A nanobody against a bacterial four helix bundle protein

The site on this bacterial four helix bundle protein poses a problem of mixed chemistry: hydrophobic side chains from helices and loops lie among several carboxylates and a lysine. A binder has to cover nonpolar surface while paying for any water it strips from charged groups.

The target sequence: MAKIERFEDLEVWQTSMKLCADIYKITNSELFSKDFGLKDQIRRSAVSVPSNISEGYERDSKRQFMYFLVIAKGSCGELRTQLKIARELNYIEEFVFSEINNQCVSTSKQLKGFINYLSTYKDKK

The starting nanobody: QLQLVESGGGLVQAGGSMRLSCAASRNIDGYVLGWHRQAPGKQRELVAKIYFSFTSYADSVKGRFTISRDNTKNTVYLQMNSLKVEDTAVYYCAAYDLSKQEYYWGQGTQVTVSS

Folding the sequences together gives this model.
Amino acid sequence: MAKIERFEDLEVWQTSMKLCADIYKITNSELFSKDFGLKDQIRRSAVSVPSNISEGYERDSKRQFMYFLVIAKGSCGELRTQLKIARELNYIEEFVFSEINNQCVSTSKQLKGFINYLSTYKDKK
Amino acid sequence: QLQLVESGGGLVQAGGSMRLSCAASRNIDGYVLGWHRQAPGKQRELVAKIYFSFTSYADSVKGRFTISRDNTKNTVYLQMNSLKVEDTAVYYCAAYDLSKQEYYWGQGTQVTVSS
Repeated sequence: MAKIERFEDLEVWQTSMKLCADIYKITNSELFSKDFGLKDQIRRSAVSVPSNISEGYERDSKRQFMYFLVIAKGSCGELRTQLKIARELNYIEEFVFSEINNQCVSTSKQLKGFINYLSTYKDKK
Repeated sequence: QLQLVESGGGLVQAGGSMRLSCAASRNIDGYVLGWHRQAPGKQRELVAKIYFSFTSYADSVKGRFTISRDNTKNTVYLQMNSLKVEDTAVYYCAAYDLSKQEYYWGQGTQVTVSS
């Protein structure tokens, strides 16, 4: 079982970092990169996921951690919507969309599970 | 114009392995790269495709074939393991330019799997 001593040890943080990197890769494609508005928005949503996970962790409070995990989960929803828009505009291939969309869904489920765990955890800290 | 050249085909026993290579005449970033095959009397079919680290495989080859790329060599590979007689076909390297909606094709390389 992995020890959690810092936010980099969190699996959900690691998967969200990979998701962020993948968003940066696909938004550098020829078609996608020319849509400055959507490119900027989707990158912000993607970065927001691991950023809120780490911020919540560093607040050193169960209540604050849960609060920021909820924000991170919301950013996953924004990201999925922006990916669907990119797919509809043919900025990315269907198989690329499916893979990244699945990553978003997986990250969102990990966040929900973590929030639920924290909400039932009886540690006073 | 992007040019693609396949190599590595030939004769192999069923159950064997073979690696196909496809050299591109220039940088392959930004293309959806792939392998298609055409068996005698059949339509050309997608075998595998790759875009950066994203891959997709035909059901008939999942777990047996692996597509990969080396951007420093502008080369895409198809590692074929556990080959079956039904894998016998001409294998074509393809690159898809999403912005132009155009395919670029290699000349093909024959793969023959004998029992």

All structures here are predicted, and each effect comes from comparing computed interfaces, not from measurement. Numbering is sequential along each chain and follows no antibody scheme. Each step modifies the best design so far, called the parent.

Step 1. Aspartate in place of Tyr51, in the binder's CDR2, is predicted to destabilize the complex. The tyrosine rests against target Phe95 and Val96, whereas the variant cannot be placed reliably. A short, charged side chain is probably a poor partner for these hydrophobic residues.

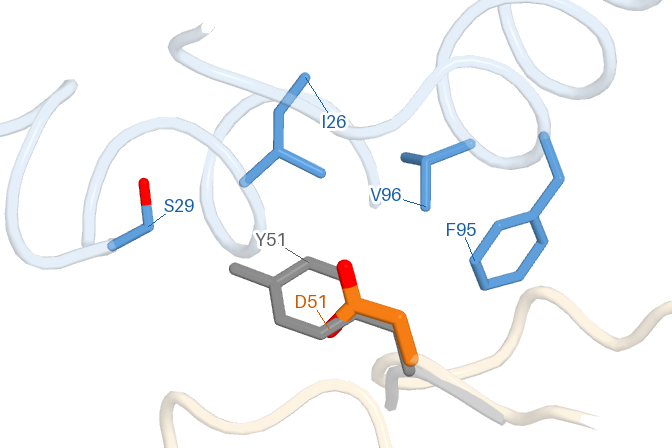
Aspartate (orange) in place of binder Tyr51 (gray), laid onto the parent's pose, with target Ile26, Ser29, Phe95 and Val96 (blue). In every panel, a dashed line is a polar contact in that particular model; the discussion ignores those that don't recur across predictions.

Step 2. Serine in place of Tyr51 is strongly disfavored by the calculation. Again no dependable binding mode emerges. Since serine is uncharged, the likely common fault is the loss of the ring covering target Phe95 and Val96, and the tyrosine stays.

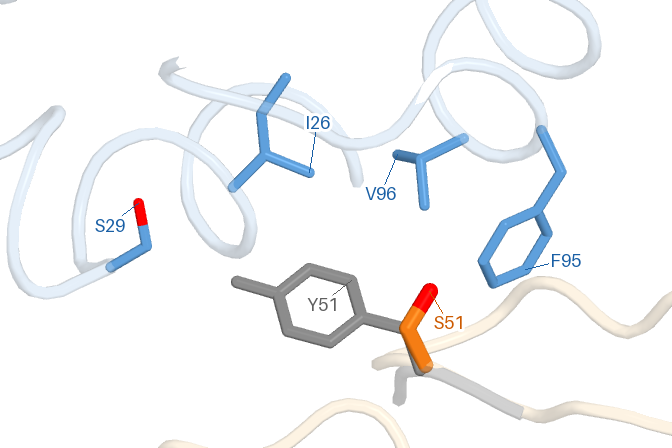
Serine in place of binder Tyr51, laid onto the parent's pose near target Phe95 and Val96.

Step 3. With tyrosine in place of Gly30, in CDR1, the modelled interface improves. Glycine has no persistent contact, while the ring lies against target loop residues Ser29 and Glu30, plausibly widening the buried surface. Elsewhere, binder Phe52 gains contact with target Ser29 and binder Ser53 hydrogen-bonds to target Lys25, although binder Phe54 loses target Phe95. This variant becomes the parent.

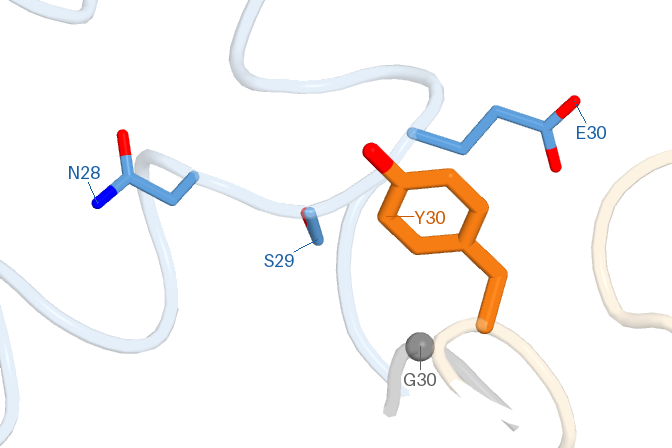
Tyrosine in place of binder Gly30, with target Asn28, Ser29 and Glu30.

Step 4. Glycine in place of Ser53 (CDR2) and tryptophan in place of Leu98 (CDR3) together lower predicted affinity. Tryptophan keeps the leucine's contacts with target Asn90, Ile92 and Glu93 and adds Leu31, but glycine gives up the hydrogen bond to target Lys25. Binder Tyr51 gains target Ile26, while binder Val32 and Ser99 lose target Phe95 and Leu31, respectively. The losses apparently outweigh the gains, though neither substitution can be blamed alone.

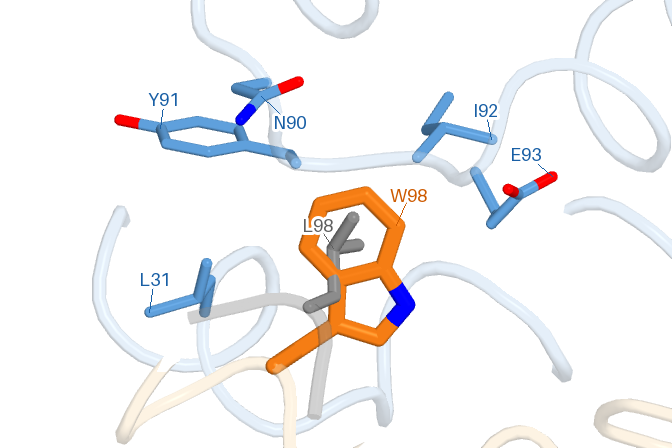
Tryptophan in place of binder Leu98, with target Leu31, Asn90, Ile92 and Glu93.

Step 5. Glycine in place of Ser56, in CDR2, is predicted to be deleterious. Serine sits against target Phe95, which glycine only grazes. Even this small side chain seems to help enclose the ring, although a looser backbone could also contribute.

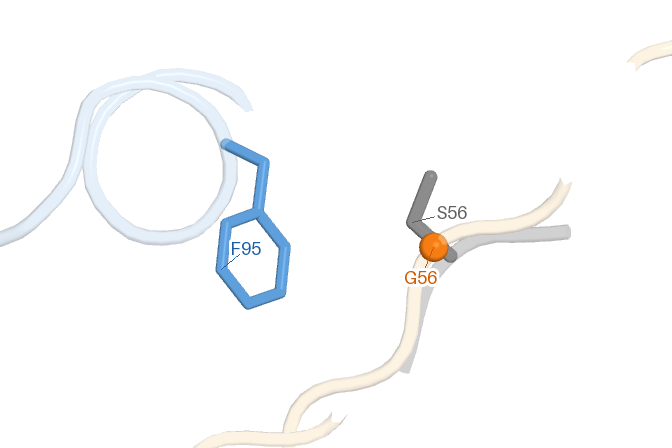
Glycine in place of binder Ser56, beside target Phe95.

Step 6. Lysine in place of Tyr30, with glycine in place of Phe52 in CDR2, is predicted to be about neutral. Lysine trades the tyrosine's packing against target Ser29 and Glu30 for a salt bridge to that glutamate. Glycine abandons the phenylalanine's contacts with target Lys25 and Ser29, and binder Leu98 picks up target Tyr91. These gains and losses may cancel, and the parent is retained.

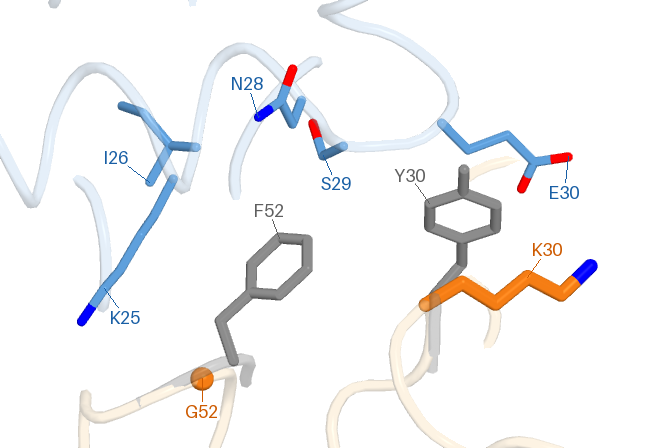
Lysine in place of binder Tyr30 and glycine in place of Phe52, with target Lys25, Ser29 and Glu30.

Step 7. With histidine in place of Phe54, in CDR2, the modelled interface deteriorates sharply. The phenylalanine spans two helical stretches of the target, touching Asp22 and Ile26 on one and Val96, Glu99 and Ile100 on the other. The variant's placement is uncertain, but the smaller, polar imidazole presumably suits the aliphatic side chains there poorly.

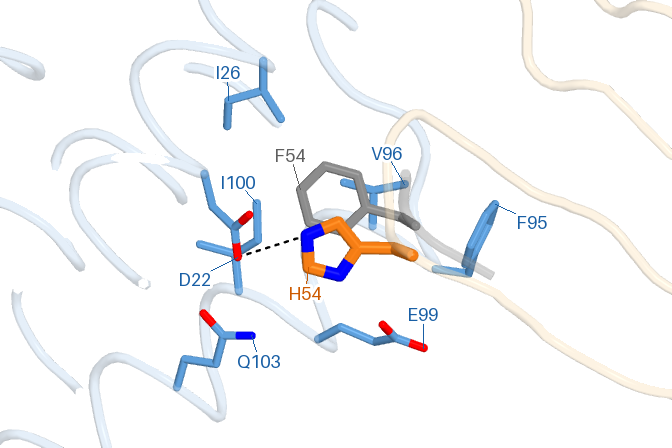
Histidine in place of binder Phe54, with target Asp22, Ile26, Val96, Glu99 and Ile100.

Step 8. Isoleucine in place of Ser99, in CDR3, gives much lower predicted affinity. Serine contacts target Leu31, which might seem to invite a hydrophobic partner, yet the variant finds no convincing pose. The contacts do not explain this; a bulkier side chain may crowd the site or distort the loop.

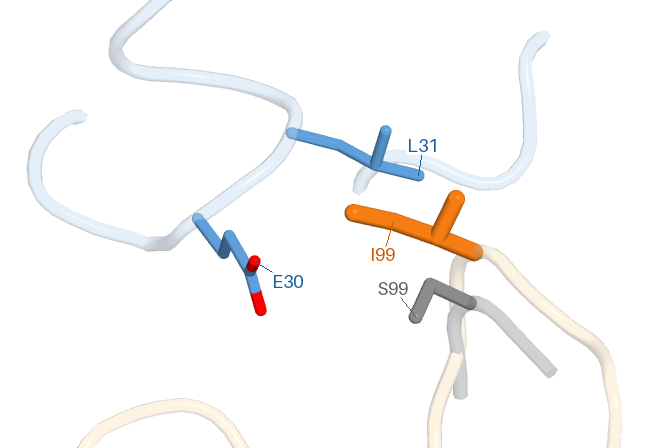
Isoleucine in place of binder Ser99, with target Glu30 and Leu31.

Step 9. Aspartate in place of Phe52 plus tyrosine in place of Ser99 is disfavored by the calculation. In the parent, the phenylalanine meets target Lys25 and Ser29, and the serine meets target Leu31. The variant is too poorly positioned to show whether aspartate pairs with the lysine, and either substitution could be responsible.

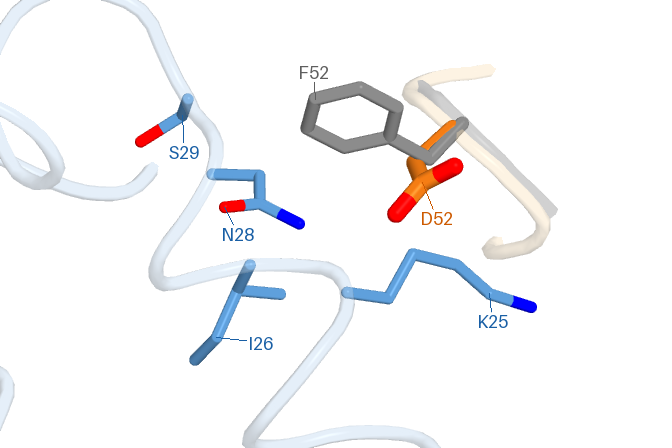
Aspartate in place of binder Phe52, laid onto the parent's pose near target Lys25 and Ser29.

Step 10. Glutamine in place of Phe52, on its own, is predicted to destabilize the complex. No trustworthy geometry replaces the ring's packing against target Lys25 and Ser29. A flexible amide may cover the lysine's methylenes less well, though step 6 suggests that the ring can be spared in another context.

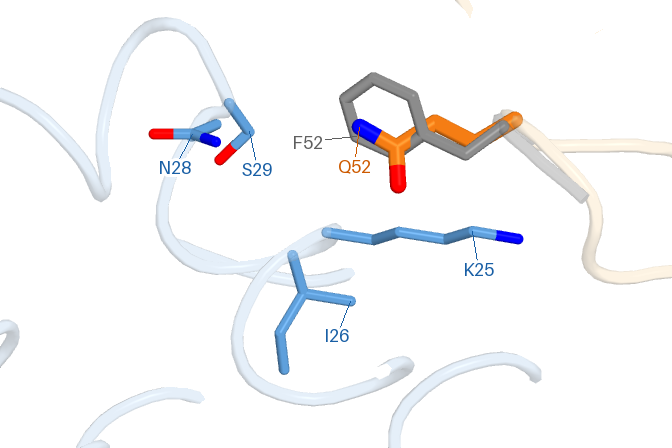
Glutamine in place of binder Phe52, with target Lys25, Ile26, Asn28 and Ser29.

Step 11. With serine in place of Tyr51 and threonine in place of Phe52, predicted affinity is lower. The first ring covers target Phe95 and Val96, the second target Lys25 and Ser29, and without them the binder's position is unresolved. Two small hydroxyl-bearing residues probably supply too little nonpolar surface.

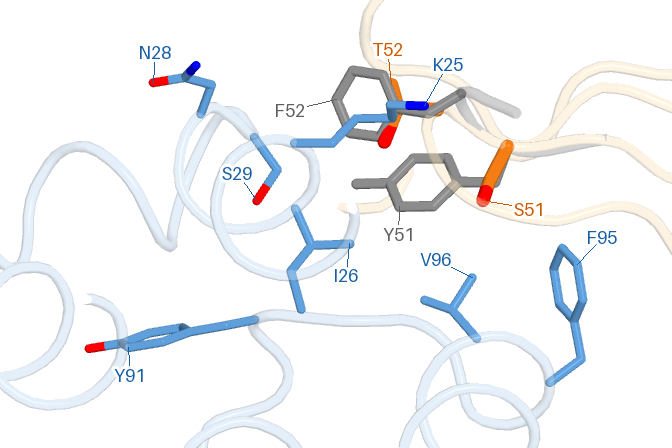
Serine in place of binder Tyr51 and threonine in place of Phe52, laid onto the parent's pose near target Lys25, Ser29, Phe95 and Val96.

Step 12. Leucine in place of Asp97, in CDR3, is predicted to stabilize the complex greatly. The aspartate holds a negative charge close to target Glu30, whereas leucine merely brushes that residue. With so little new packing, relief of electrostatic repulsion is the likeliest explanation. Leu97 joins Tyr30 in the parent.

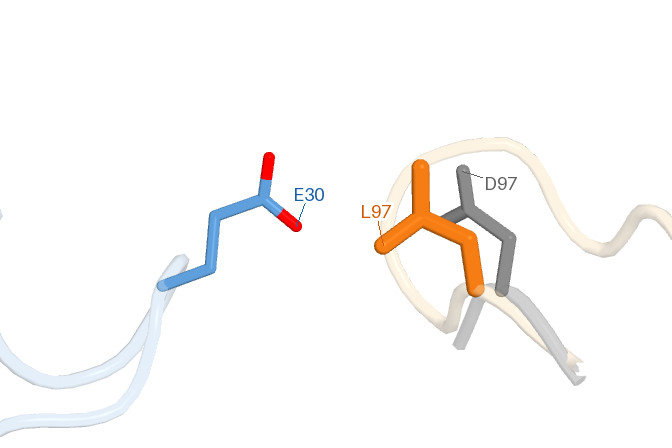
Leucine in place of binder Asp97, beside target Glu30.

Step 13. Isoleucine in place of Val32 (CDR1), with glutamate in place of Tyr51, is predicted to be severely deleterious. Valine touches target Glu93 and Phe95, and tyrosine target Phe95 and Val96; the variant yields no reliable contacts. The earlier losses of this ring make glutamate the natural suspect, but isoleucine is not tested separately.

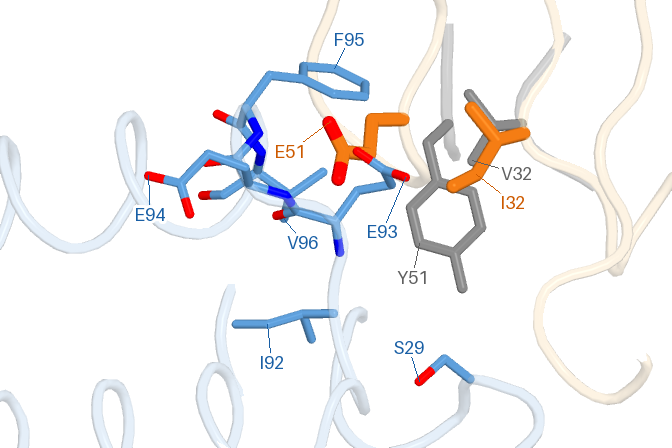
Isoleucine in place of binder Val32 and glutamate in place of Tyr51, laid onto the parent's pose near target Glu93, Phe95 and Val96.

Step 14. Phenylalanine in place of Tyr51 and aspartate in place of Ser53 are jointly favored by the calculation. The ring keeps target Phe95 and Val96 and adds Ser29. Aspartate lies against target Lys25 and turns the serine's hydrogen bond into a salt bridge. Together these gains seem to outweigh the aspartate's closeness to target Asp22 and a lost contact between binder Val32 and target Glu93. Both substitutions are carried forward.

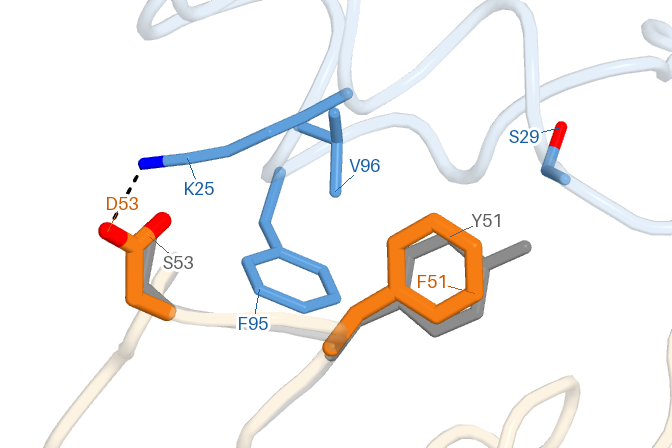
Phenylalanine in place of binder Tyr51 and aspartate in place of Ser53, with target Lys25, Ser29, Phe95 and Val96.

Step 15. With glycine in place of Tyr30 and tyrosine in place of Phe51, both starting residues, the modelled interface deteriorates. Glycine forfeits target Ser29 and Glu30, while tyrosine holds target Phe95 and Val96 but not Ser29. Binder Val32 regains target Glu93, apparently too little to make up for uncovering the loop, and the parent stands.

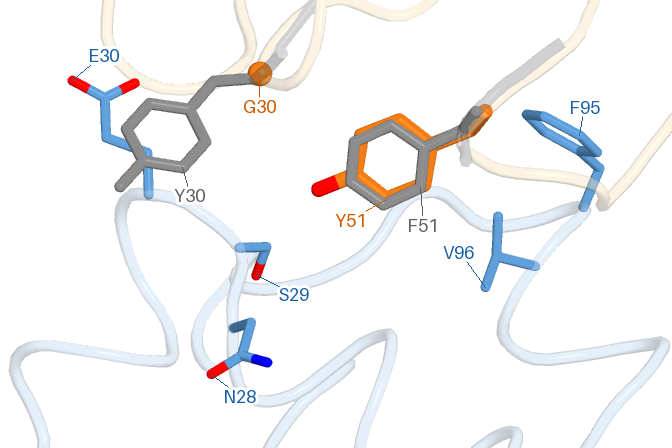
Glycine in place of binder Tyr30 and tyrosine in place of Phe51, with target Ser29, Glu30, Phe95 and Val96.

Step 16. Leucine in place of Tyr30 and serine in place of Leu98 leave predicted affinity far lower. The new leucine reaches target Ser29 but not Glu30. Serine exchanges packing against target Asn90, Ile92 and Glu93 for glancing contact with Leu31 and Glu93. Binder Val32 again recovers target Glu93, but thinner coverage of both target loops probably dominates.

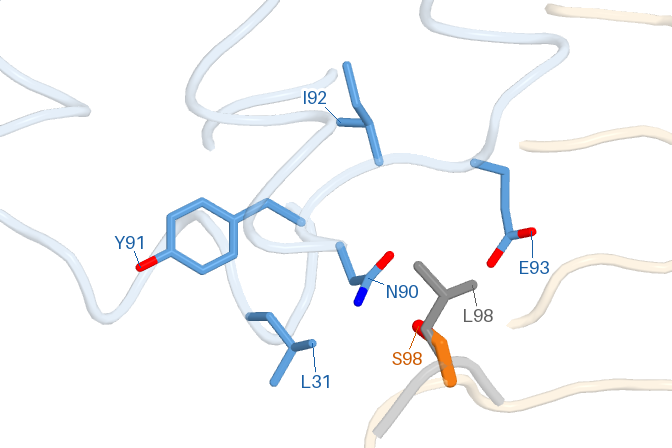
Serine in place of binder Leu98, with target Leu31, Asn90, Ile92 and Glu93.

Step 17. Threonine in place of Val32, with isoleucine in place of Leu98, is predicted to be beneficial. Threonine, shaped much like valine, keeps target Phe95 and adds both packing and a hydrogen bond to target Glu93. Isoleucine preserves the contacts with target Asn90, Ile92 and Glu93. The hydrogen bond is a plausible cause, though the two substitutions are not separated, and both are kept.

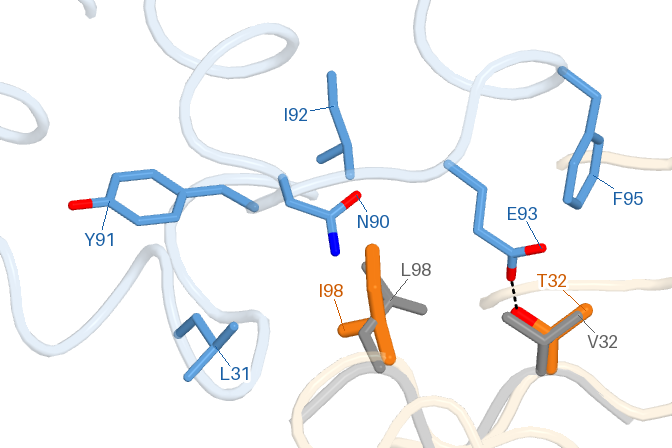
Threonine in place of binder Val32 and isoleucine in place of Leu98, with target Asn90, Ile92, Glu93 and Phe95.

The best design is that of step 17, carrying Tyr30, Thr32, Phe51, Asp53, Leu97 and Ile98. Its interface is modelled with confidence, and its predicted affinity is far higher than that of the starting nanobody.

Its sequence: QLQLVESGGGLVQAGGSMRLSCAASRNIDYYTLGWHRQAPGKQRELVAKIFFDFTSYADSVKGRFTISRDNTKNTVYLQMNSLKVEDTAVYYCAAYLISKQEYYWGQGTQVTVSS

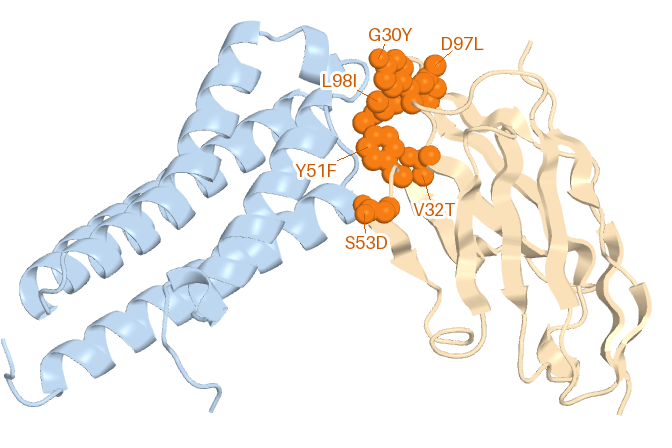
The final complex, with the target pale blue, the binder pale orange and the side chains that differ from the start as orange spheres.

The predictions favor an aromatic CDR2 over the target's hydrophobic center. Binder Phe54 covers target Ile26, Val96 and Ile100, and binder Phe51 covers target Phe95 and Val96, while binder Thr32, Lys49 and Ser56 also close around Phe95. Binder Phe52 adds useful, though perhaps replaceable, packing against target Lys25 and Ser29. Over the loops, the favored designs set binder Tyr30 against target Ser29 and Glu30, and a leucine or isoleucine at binder position 98 against target Ile92.

Around this center, the calculation favors matching the target's charged groups individually: an aspartate at binder position 53 for target Lys25, a small hydrogen-bond donor at position 32 for target Glu93, and an uncharged residue at position 97 near target Glu30. Binder position 99 fares best as serine, which in the final model touches target Leu31 and hydrogen-bonds to Glu30. On the binder, the predictions argue against small polar or acidic residues at 51, histidine at 54, glycine at 56, a carboxylate at 97 and added bulk at 99.